The target is a plant protein annotated as macrophage migration inhibitory factor-like, and the binder is a nanobody of 114 residues.

Target sequence: MPCLNISTNVSLEGVDTSSILSEATSTVAKIIGKPESYVMIVLKGSVPISFGGTEQPAAYGELVSIGGLNPDVNKKLSASIATILESKLKVPKSRYFLKFYDAKASDLTS

Starting nanobody sequence: DVQLQESGGGLVQAGGSLRLSCAASGSISDFLAIGWWRQAPGKEREFVARISFSGFIFLADSVKGRFTISIDSAENTLALQMNRLKPEDTAVYYCFADDDDRYWGQGTQVTVSS

Predicted starting complex, target first:
Amino acid sequence: MPCLNISTNVSLEGVDTSSILSEATSTVAKIIGKPESYVMIVLKGSVPISFGGTEQPAAYGELVSIGGLNPDVNKKLSASIATILESKLKVPKSRYFLKFYDAKASDLTS
Amino acid sequence: DVQLQESGGGLVQAGGSLRLSCAASGSISDFLAIGWWRQAPGKEREFVARISFSGFIFLADSVKGRFTISIDSAENTLALQMNRLKPEDTAVYYCFADDDDRYWGQGTQVTVSS
Repeated sequence: MPCLNISTNVSLEGVDTSSILSEATSTVAKIIGKPESYVMIVLKGSVPISFGGTEQPAAYGELVSIGGLNPDVNKKLSASIATILESKLKVPKSRYFLKFYDAKASDLTS
Repeated sequence: DVQLQESGGGLVQAGGSLRLSCAASGSISDFLAIGWWRQAPGKEREFVARISFSGFIFLADSVKGRFTISIDSAENTLALQMNRLKPEDTAVYYCFADDDDRYWGQGTQVTVSS
């Protein structure tokens, strides 16, 4: 069950968030190799963020998955999500981090 | 290791059209994203358009409705069709490709005269 949680200081006002959620869902599903129906994307805008002493556009993400994570997959995920945030929210790739959590099924309950 | 070469730039009158191409040394379908940025004199590089490996297309607001981005799989090239060009579209256009890293072409000059 992949879950991607993204926080950004960029405002989502006037942003086509459905397109971000849709592209992120497809991207995570394809790279991890799981159905889109198992993917959750959470996007939070206008969150106060400081990075390197400035509040310029930035983002922080966490991706939890029951399996399917390894260094090569993680690189592809980080690069692909960075491209979405860069193009759609104007977050520089250098001001975005993605942390990965390889969970057991027992760690994720509904 | 990735080689990208732009072509198709030139001088065109306002309202005209140009088609840019970008040839890649590897299969274009293997990149996580491929697209275009541009840089006008004295300005920072600006996003124009890209296609993700999932087939998602995104264009900057300033070019929506005028530019079309596409991949020709048979020729292994990326294209940017630029219609109804304006003087503010004058820039060096750079092809880019993402996999683990971002790779850039050398750029092609587009000049739109009023």

The site spans two helical stretches of the target, Ser22 to Ile31 and Lys75 to Lys88, plus Lys93 in a loop. The starting nanobody met it with all three binding loops (CDR1, CDR2 and CDR3) and the framework residues Trp37 and Phe47. Numbering runs sequentially along each chain and follows no antibody scheme.

All structures and outcomes here came from comparing computer predictions, and none was measured. Each variant was built on and compared with the best design so far, called the working design.

## Variant 1: Ser52Asn/Asp100Glu

Ser52Asn in CDR2 and Asp100Glu in CDR3 together strengthened the modelled interaction. Ser52 had only grazed the target's Glu23, whereas the longer asparagine hydrogen-bonded to it. Glu100 settled against the target's Lys75, which aspartate had hardly reached, though it also approached the negative Asp72. The binder's Arg102 stopped packing on Lys93. Extra reach may have helped at either position, but the credit could not be divided. Both mutations entered the working design.

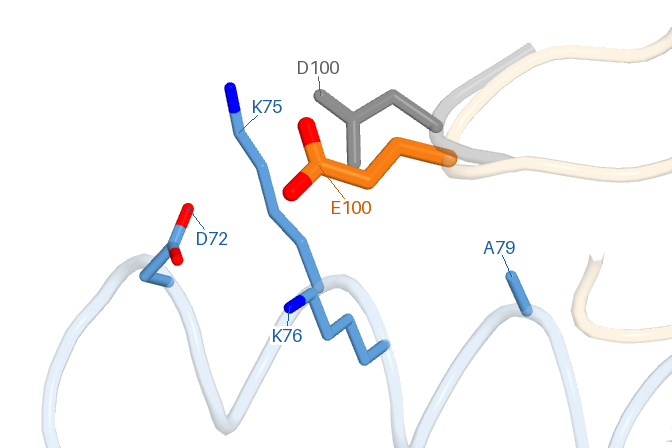
Asp100Glu beside the target's Asp72, Lys75, Lys76 and Ala79, with the old side chain gray, the new one orange and target residues blue. Only one of the repeated predictions is pictured each time, with dashes for its possible hydrogen bonds; only those that persist from model to model count as bonds in the text.

## Variant 2: Phe56Leu/Glu100Asp

With Phe56Leu in CDR2 and the reversion Glu100Asp, the modelled interaction became much weaker, and no reliable binding pose emerged. Phe56 had covered the target's Ser22, Glu23 and Ser26, a stretch that a broad ring may suit better than leucine. Shortening residue 100 may also have given up the Lys75 contact. Neither mutation was kept.

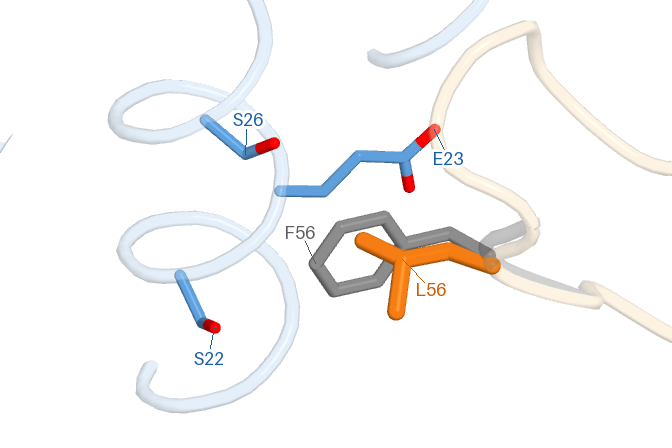
Phe56Leu near the target's Ser22, Glu23 and Ser26, with the variant laid onto the earlier design's pose.

## Variant 3: Ser54Leu

Ser54Leu in CDR2 made the modelled interaction stronger. In the working design, serine had made only slight contact with the target's Ser26 and Lys30. Leucine packed against both, and the binder's Arg50 gained contact with Thr83. Lysine carries its charge at the end of a long hydrocarbon stem, which probably gave leucine a nonpolar surface to rest on. Leu54 was carried forward.

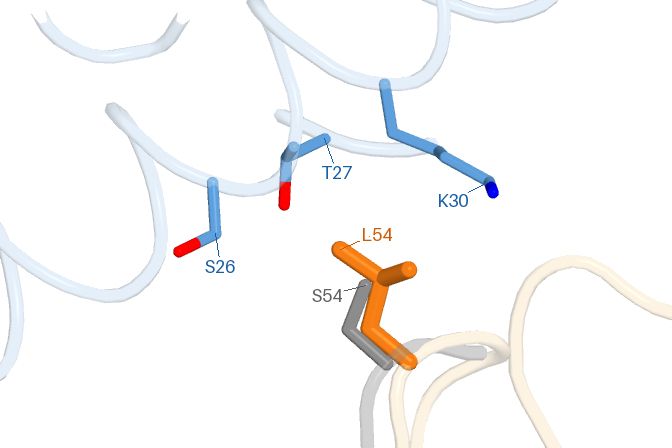
Ser54Leu beside the target's Ser26, Thr27 and Lys30.

## Variant 4: Phe58Gly

The modelled interaction grew stronger with Phe58Gly in CDR2. The ring had lain against the target's Ser87 and Lys88, while glycine only brushed Lys88, so packing alone did not explain the result. However, the binder's Arg50 was no longer close to Lys88. Removing the ring may have let these positive side chains move apart. Gly58 joined the working design.

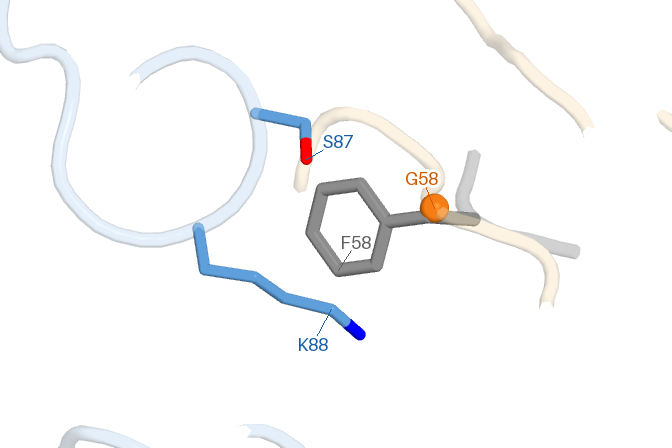
Phe58Gly beside the target's Ser87 and Lys88.

## Variant 5: Arg50Ser/Leu54His

Pairing Arg50Ser with Leu54His, both in CDR2, weakened the modelled interaction greatly and left the binder's placement uncertain. Arg50 had linked the two target helices, forming a salt bridge (a pairing of opposite charges) with Glu23, hydrogen-bonding to Ser87 and packing on Thr83 and Ser87. Serine lacks the charge and length for that job. Histidine also put a polar ring where leucine had met Ser26 and Lys30. The pair was dropped.

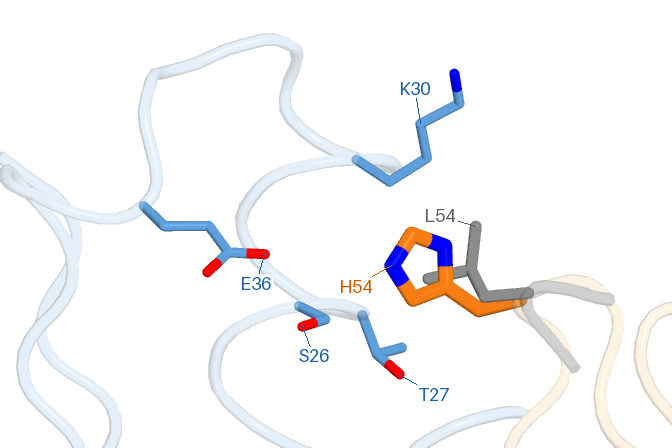
Leu54His near the target's Ser26, Thr27, Lys30 and Glu36, with the variant overlaid on the earlier design's pose.

## Variant 6: Leu32Gly

Leu32Gly in CDR1 left the modelled interaction far weaker, without a dependable pose, and was discarded. Leu32 had rested on the target's Lys76. Glycine removes that side chain and makes the backbone more flexible, so lost packing, a looser loop or both could have been responsible.

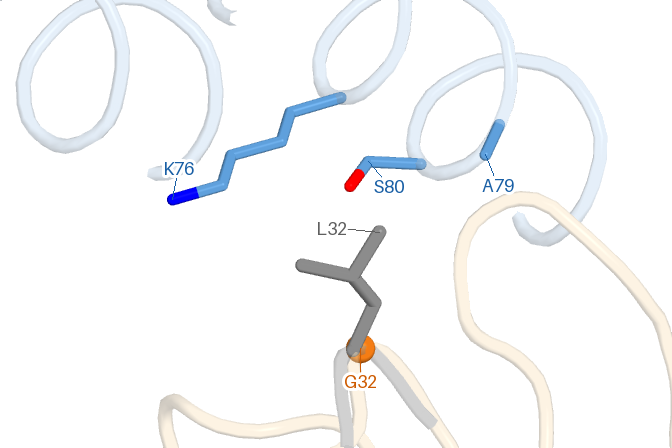
Leu32Gly near the target's Lys76, Ala79 and Ser80.

## Variant 7: Asp98Thr

Asp98Thr in CDR3 gave a weaker modelled interaction. Aspartate had formed a salt bridge with the target's Lys93, whereas neutral threonine only skimmed Ala79 and Thr83. Elsewhere, the binder's Arg50 lost contact with Thr83, and its Phe53 with Thr27. Arg102 moved away from the like-charged Lys93, but any relief apparently did not make up for these losses. Asp98 stayed.

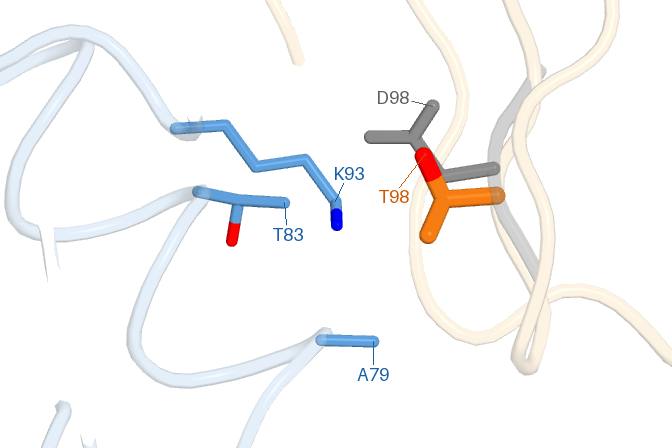
Asp98Thr beside the target's Ala79, Thr83 and Lys93.

## Variant 8: Leu32Trp/Asp98Asn

Under Leu32Trp/Asp98Asn, the modelled interaction weakened sharply and no pose could be trusted. Asparagine resembles aspartate in shape but has no charge to pair with the target's Lys93. Tryptophan is much bulkier than leucine and may have been hard to fit beside Lys76. Either could have contributed, and neither was retained.

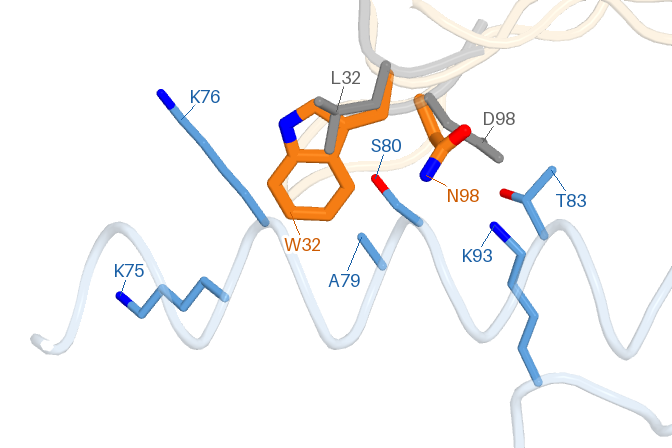
Leu32Trp/Asp98Asn near the target's Lys76, Ala79, Thr83 and Lys93, with the variant laid onto the earlier design's pose.

## Variant 9: Arg50Leu

Arg50Leu alone made the modelled interaction much weaker. Leucine scarcely reached the target's Thr83 and Ser87, and both the salt bridge to Glu23 and the hydrogen bond to Ser87 disappeared. The binder's Phe56 also came off Ser22. This suggested that a shorter, nonpolar side chain could not span the polar groups arginine had joined. Arg50 remained.

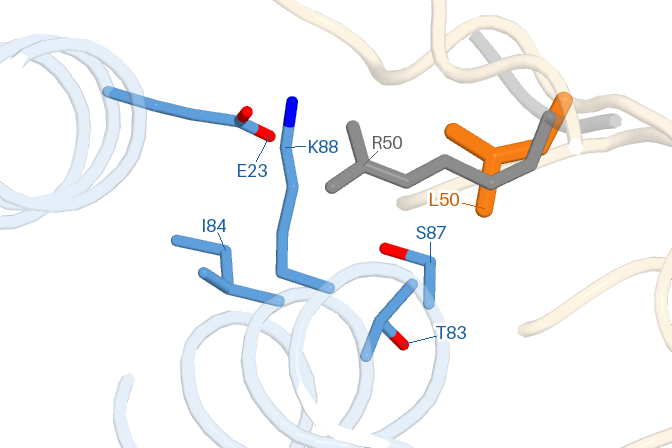
Arg50Leu among the target's Glu23, Thr83, Ile84, Ser87 and Lys88.

## Variant 10: Phe53Trp

The modelled interaction was weaker after Phe53Trp in CDR2. Phenylalanine had packed on the target's Thr27, Lys30 and Ile31. Tryptophan kept Ile31 but exchanged the others for Lys76. Its binder neighbours changed too: Leu54 shifted from Ser26 to Thr27, Phe56 lost Ser22, and Asp98 approached the negative Glu86. The larger ring seemed to disturb the fit along the first helix, and it was not adopted.

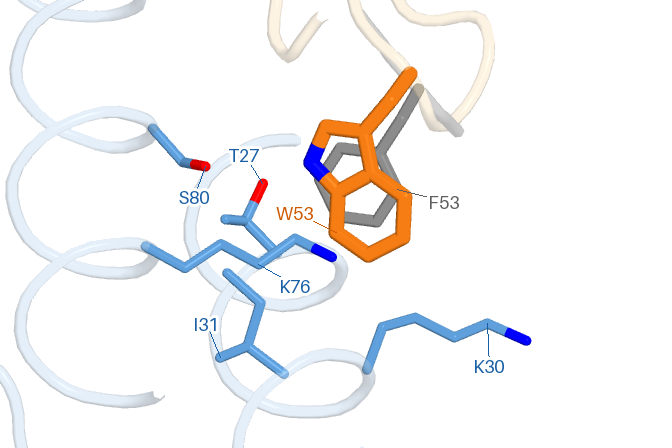
Phe53Trp beside the target's Thr27, Lys30, Ile31, Lys76 and Ser80.

## Variant 11: Ala33Gln/Leu54Gly

Combining Ala33Gln in CDR1 with Leu54Gly produced a far weaker modelled interaction and no convincing pose. Ala33 had been just within reach of the target's Thr83, where glutamine may have lacked room. Glycine removed the side chain that had packed on Ser26 and Lys30. Their effects could not be separated, and both were set aside.

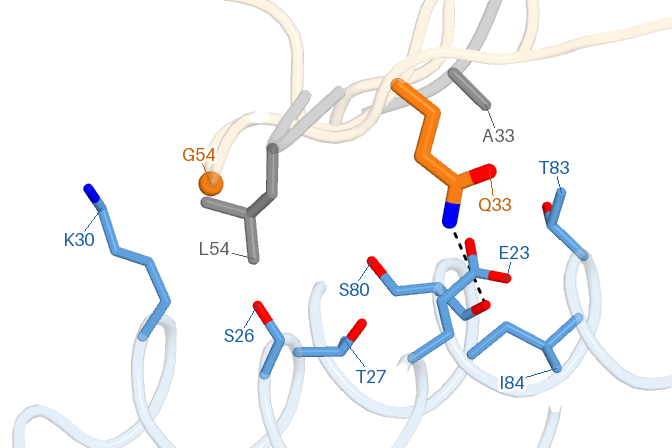
Ala33Gln/Leu54Gly near the target's Ser26, Lys30, Ser80 and Thr83.

## Variant 12: Arg102Leu

Arg102Leu in CDR3 greatly weakened the modelled interaction, leaving the pose unresolved. Arginine had formed a salt bridge with the target's Glu86 while lying against Lys93. Its closeness to that positive lysine might look like a flaw, but the result suggested that pairing with Glu86 outweighed any repulsion. Arg102 was retained.

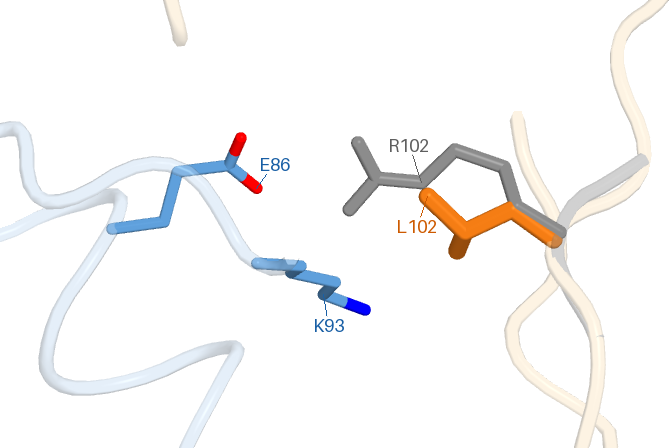
Arg102Leu near the target's Glu86 and Lys93.

## Variant 13: Asn52Gln

After Asn52Gln, the modelled interaction was much weaker and the binder could not be placed reliably. Glutamine offers the same amide that had hydrogen-bonded to the target's Glu23, but one carbon farther out. Since serine had hardly reached Glu23, asparagine may have had the length this spot needed, although no pose was available to confirm it. Asn52 stayed.

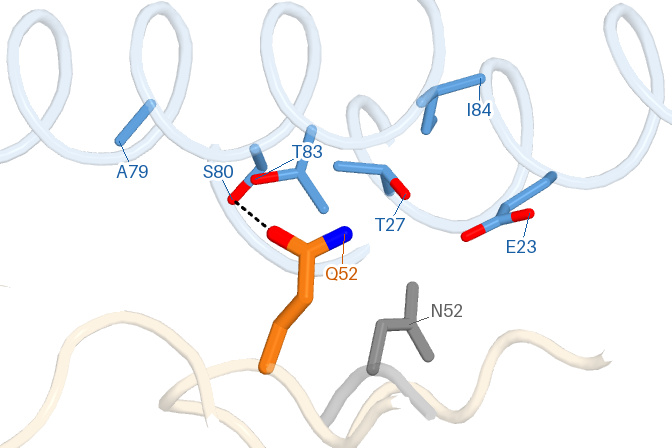
Asn52Gln near the target's Glu23, Thr27, Ser80 and Thr83.

## Variant 14: Leu54Thr/Gly58Ser

Leu54Thr/Gly58Ser weakened the modelled interaction by a wide margin. Thr54 hydrogen-bonded to the target's Ser26 and still packed on Lys30, while Ser58 and the backbone of the binder's Leu59 bonded to Lys88. But Asn52 switched from Glu23 to Thr27, Arg50 stopped packing on Ser87, Phe56 left Ser26, and the binder's Asp61 neared the target's like-charged Asp16. The new hydrogen bonds apparently did not repay this rearrangement, and the working design was unchanged.

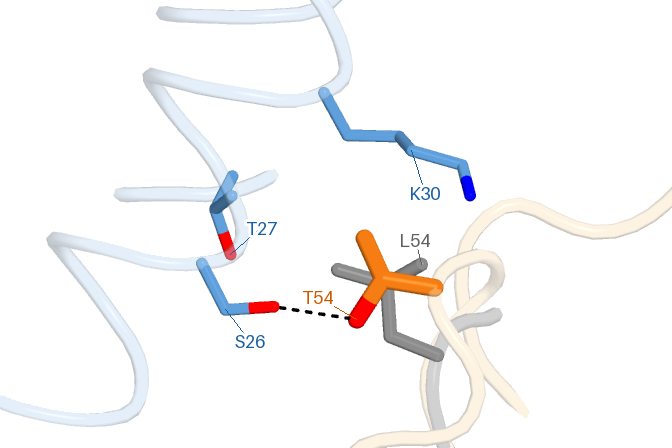
Leu54Thr beside the target's Ser26, Thr27 and Lys30.

## Variant 15: Arg50Ala/Phe53Leu

A much weaker modelled interaction, with no credible pose, followed Arg50Ala/Phe53Leu. Alanine could not supply arginine's bonds to the target's Glu23 and Ser87, and leucine offered less surface to Thr27, Lys30 and Ile31. Because replacing Arg50 had already been costly alone, this said little about Leu53. Neither was kept.

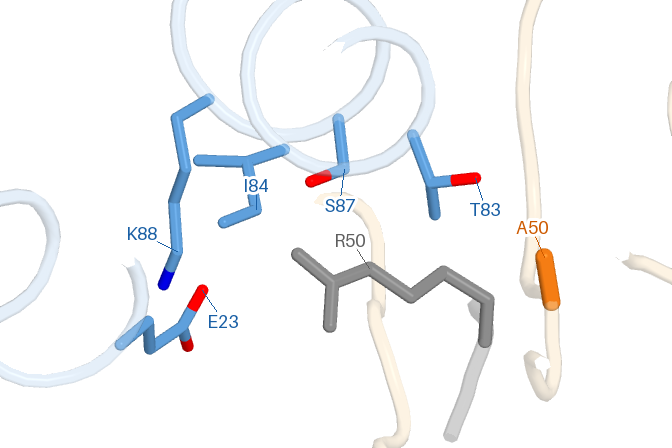
Arg50Ala near the target's Glu23, Thr83, Ile84, Ser87 and Lys88.

## Variant 16: Leu32Phe/Leu54Tyr

With Leu32Phe/Leu54Tyr, the modelled interaction became far weaker and the binding geometry uncertain. Rigid rings replaced the leucines that had met the target's Lys76 on one helix and Ser26 and Lys30 on the other. Crowding was plausible but could not be assigned to either position. Both leucines remained.

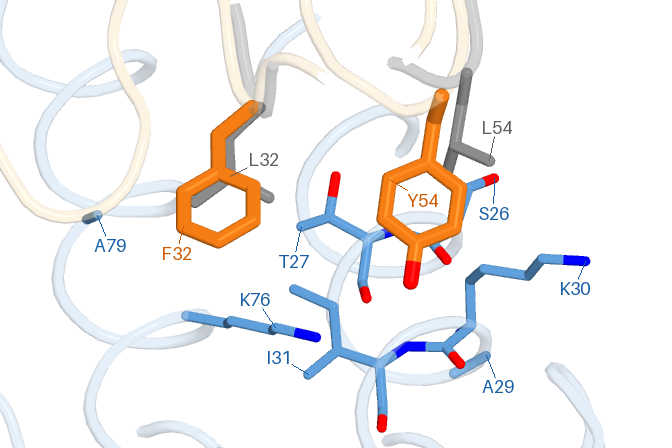
Leu32Phe/Leu54Tyr near the target's Ser26, Lys30, Lys76 and Ala79, with the variant overlaid on the earlier design's pose.

## Variant 17: Leu32Phe/Arg50Ile

Leu32Phe/Arg50Ile made the modelled interaction much weaker. Phe32 kept the target's Lys76 and added Ala79, so a ring could fit there. Ile50, however, only grazed Thr83 and Ser87 and made no salt bridge to Glu23. The binder's Phe53 also lost Thr27, and Asp98 drew near Glu86. The resemblance to Arg50Leu made position 50 the likelier cause, and the pair was discarded.

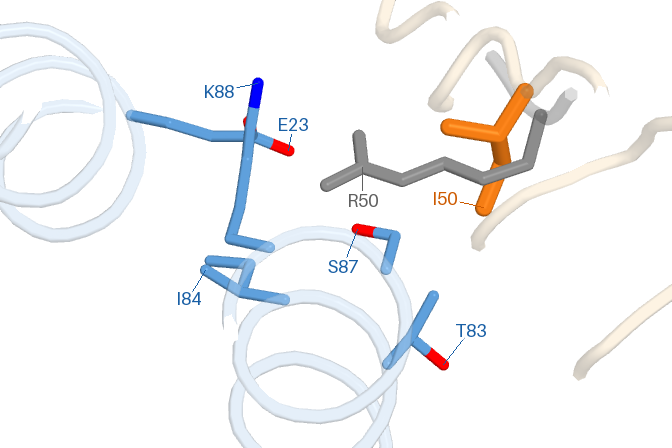
Arg50Ile among the target's Glu23, Thr83, Ile84, Ser87 and Lys88.

## Variant 18: Leu54Ser/Glu100Asp

Returning to two starting residues, Leu54Ser/Glu100Asp sharply weakened the modelled interaction and yielded no trustworthy pose. Both side chains became shorter, presumably withdrawing from the target's Ser26, Lys30 and Lys75. The starting design had docked with these same residues, so their effect may have depended on the mutations made since. Neither reversion was kept.

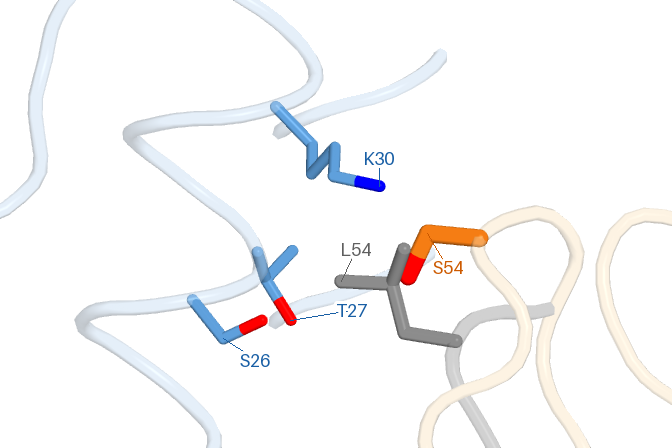
Leu54Ser near the target's Ser26, Thr27 and Lys30.

## Variant 19: Arg50Lys

Arg50Lys left the modelled interaction far weaker. Lysine preserved the salt bridge to the target's Glu23 and the packing on Ser87, but lost the Ser87 hydrogen bond and the Thr83 contact. The binder's Phe53 also came off Thr27. Positive charge alone was therefore insufficient. Arginine's broad, flat guanidinium group can donate hydrogen bonds in several directions, which probably let it engage both helices. Arg50 stayed.

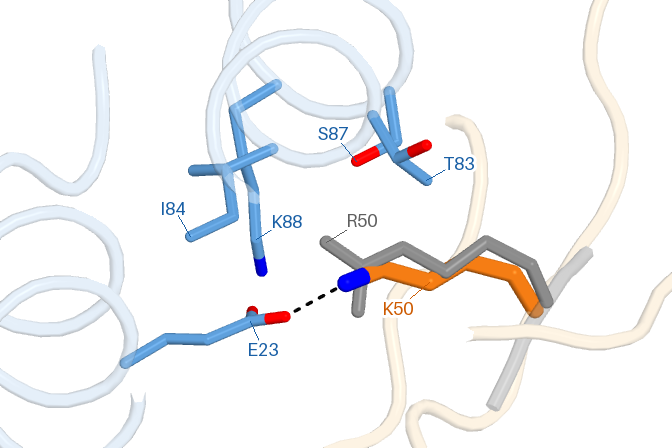
Arg50Lys among the target's Glu23, Thr83, Ile84, Ser87 and Lys88.

## The final design and what the target favors

The best design overall was variant 4, carrying Ser52Asn/Ser54Leu/Phe58Gly/Asp100Glu. Its modelled interaction was far stronger than that of the starting nanobody, and its interface was predicted with confidence.

Final sequence: DVQLQESGGGLVQAGGSLRLSCAASGSISDFLAIGWWRQAPGKEREFVARINFLGFIGLADSVKGRFTISIDSAENTLALQMNRLKPEDTAVYYCFADDEDRYWGQGTQVTVSS

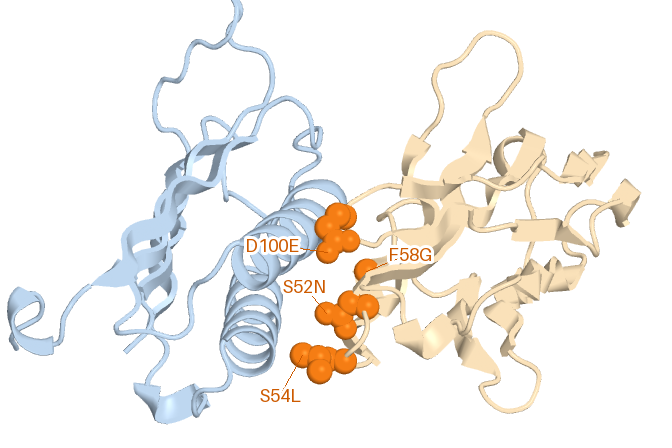
The whole final complex, with the target pale blue, the binder pale orange and side chains that differ from the start shown as orange spheres.

The predictions favor a binder with well-placed charges: Arg50 linking the target's Glu23 to Thr83 and Ser87, Asp98 paired with Lys93, and Arg102 paired with Glu86. Beside them, they favor the short amide of Asn52 for hydrogen bonding to Glu23.

Around these polar contacts, the predictions favor nonpolar side chains of fitting size: Leu32 on the target's Lys76, Phe53 on Thr27, Lys30 and Ile31, and Leu54 on Ser26 and Lys30. Glycine was preferred to phenylalanine at binder position 58. Phe56 along the first helix and Glu100 at Lys75 are reasonable to keep, though neither was changed alone. The framework's Trp37 and Phe47, resting on Glu86 and Ser87, went untested.

The changes to avoid, on these predictions, are replacing Arg50 even with lysine, removing the charge at 98 or 102, lengthening Asn52, enlarging Phe53 and stripping the side chain from Leu32. New hydrogen bonds also deserve caution when they come at the expense of established contacts.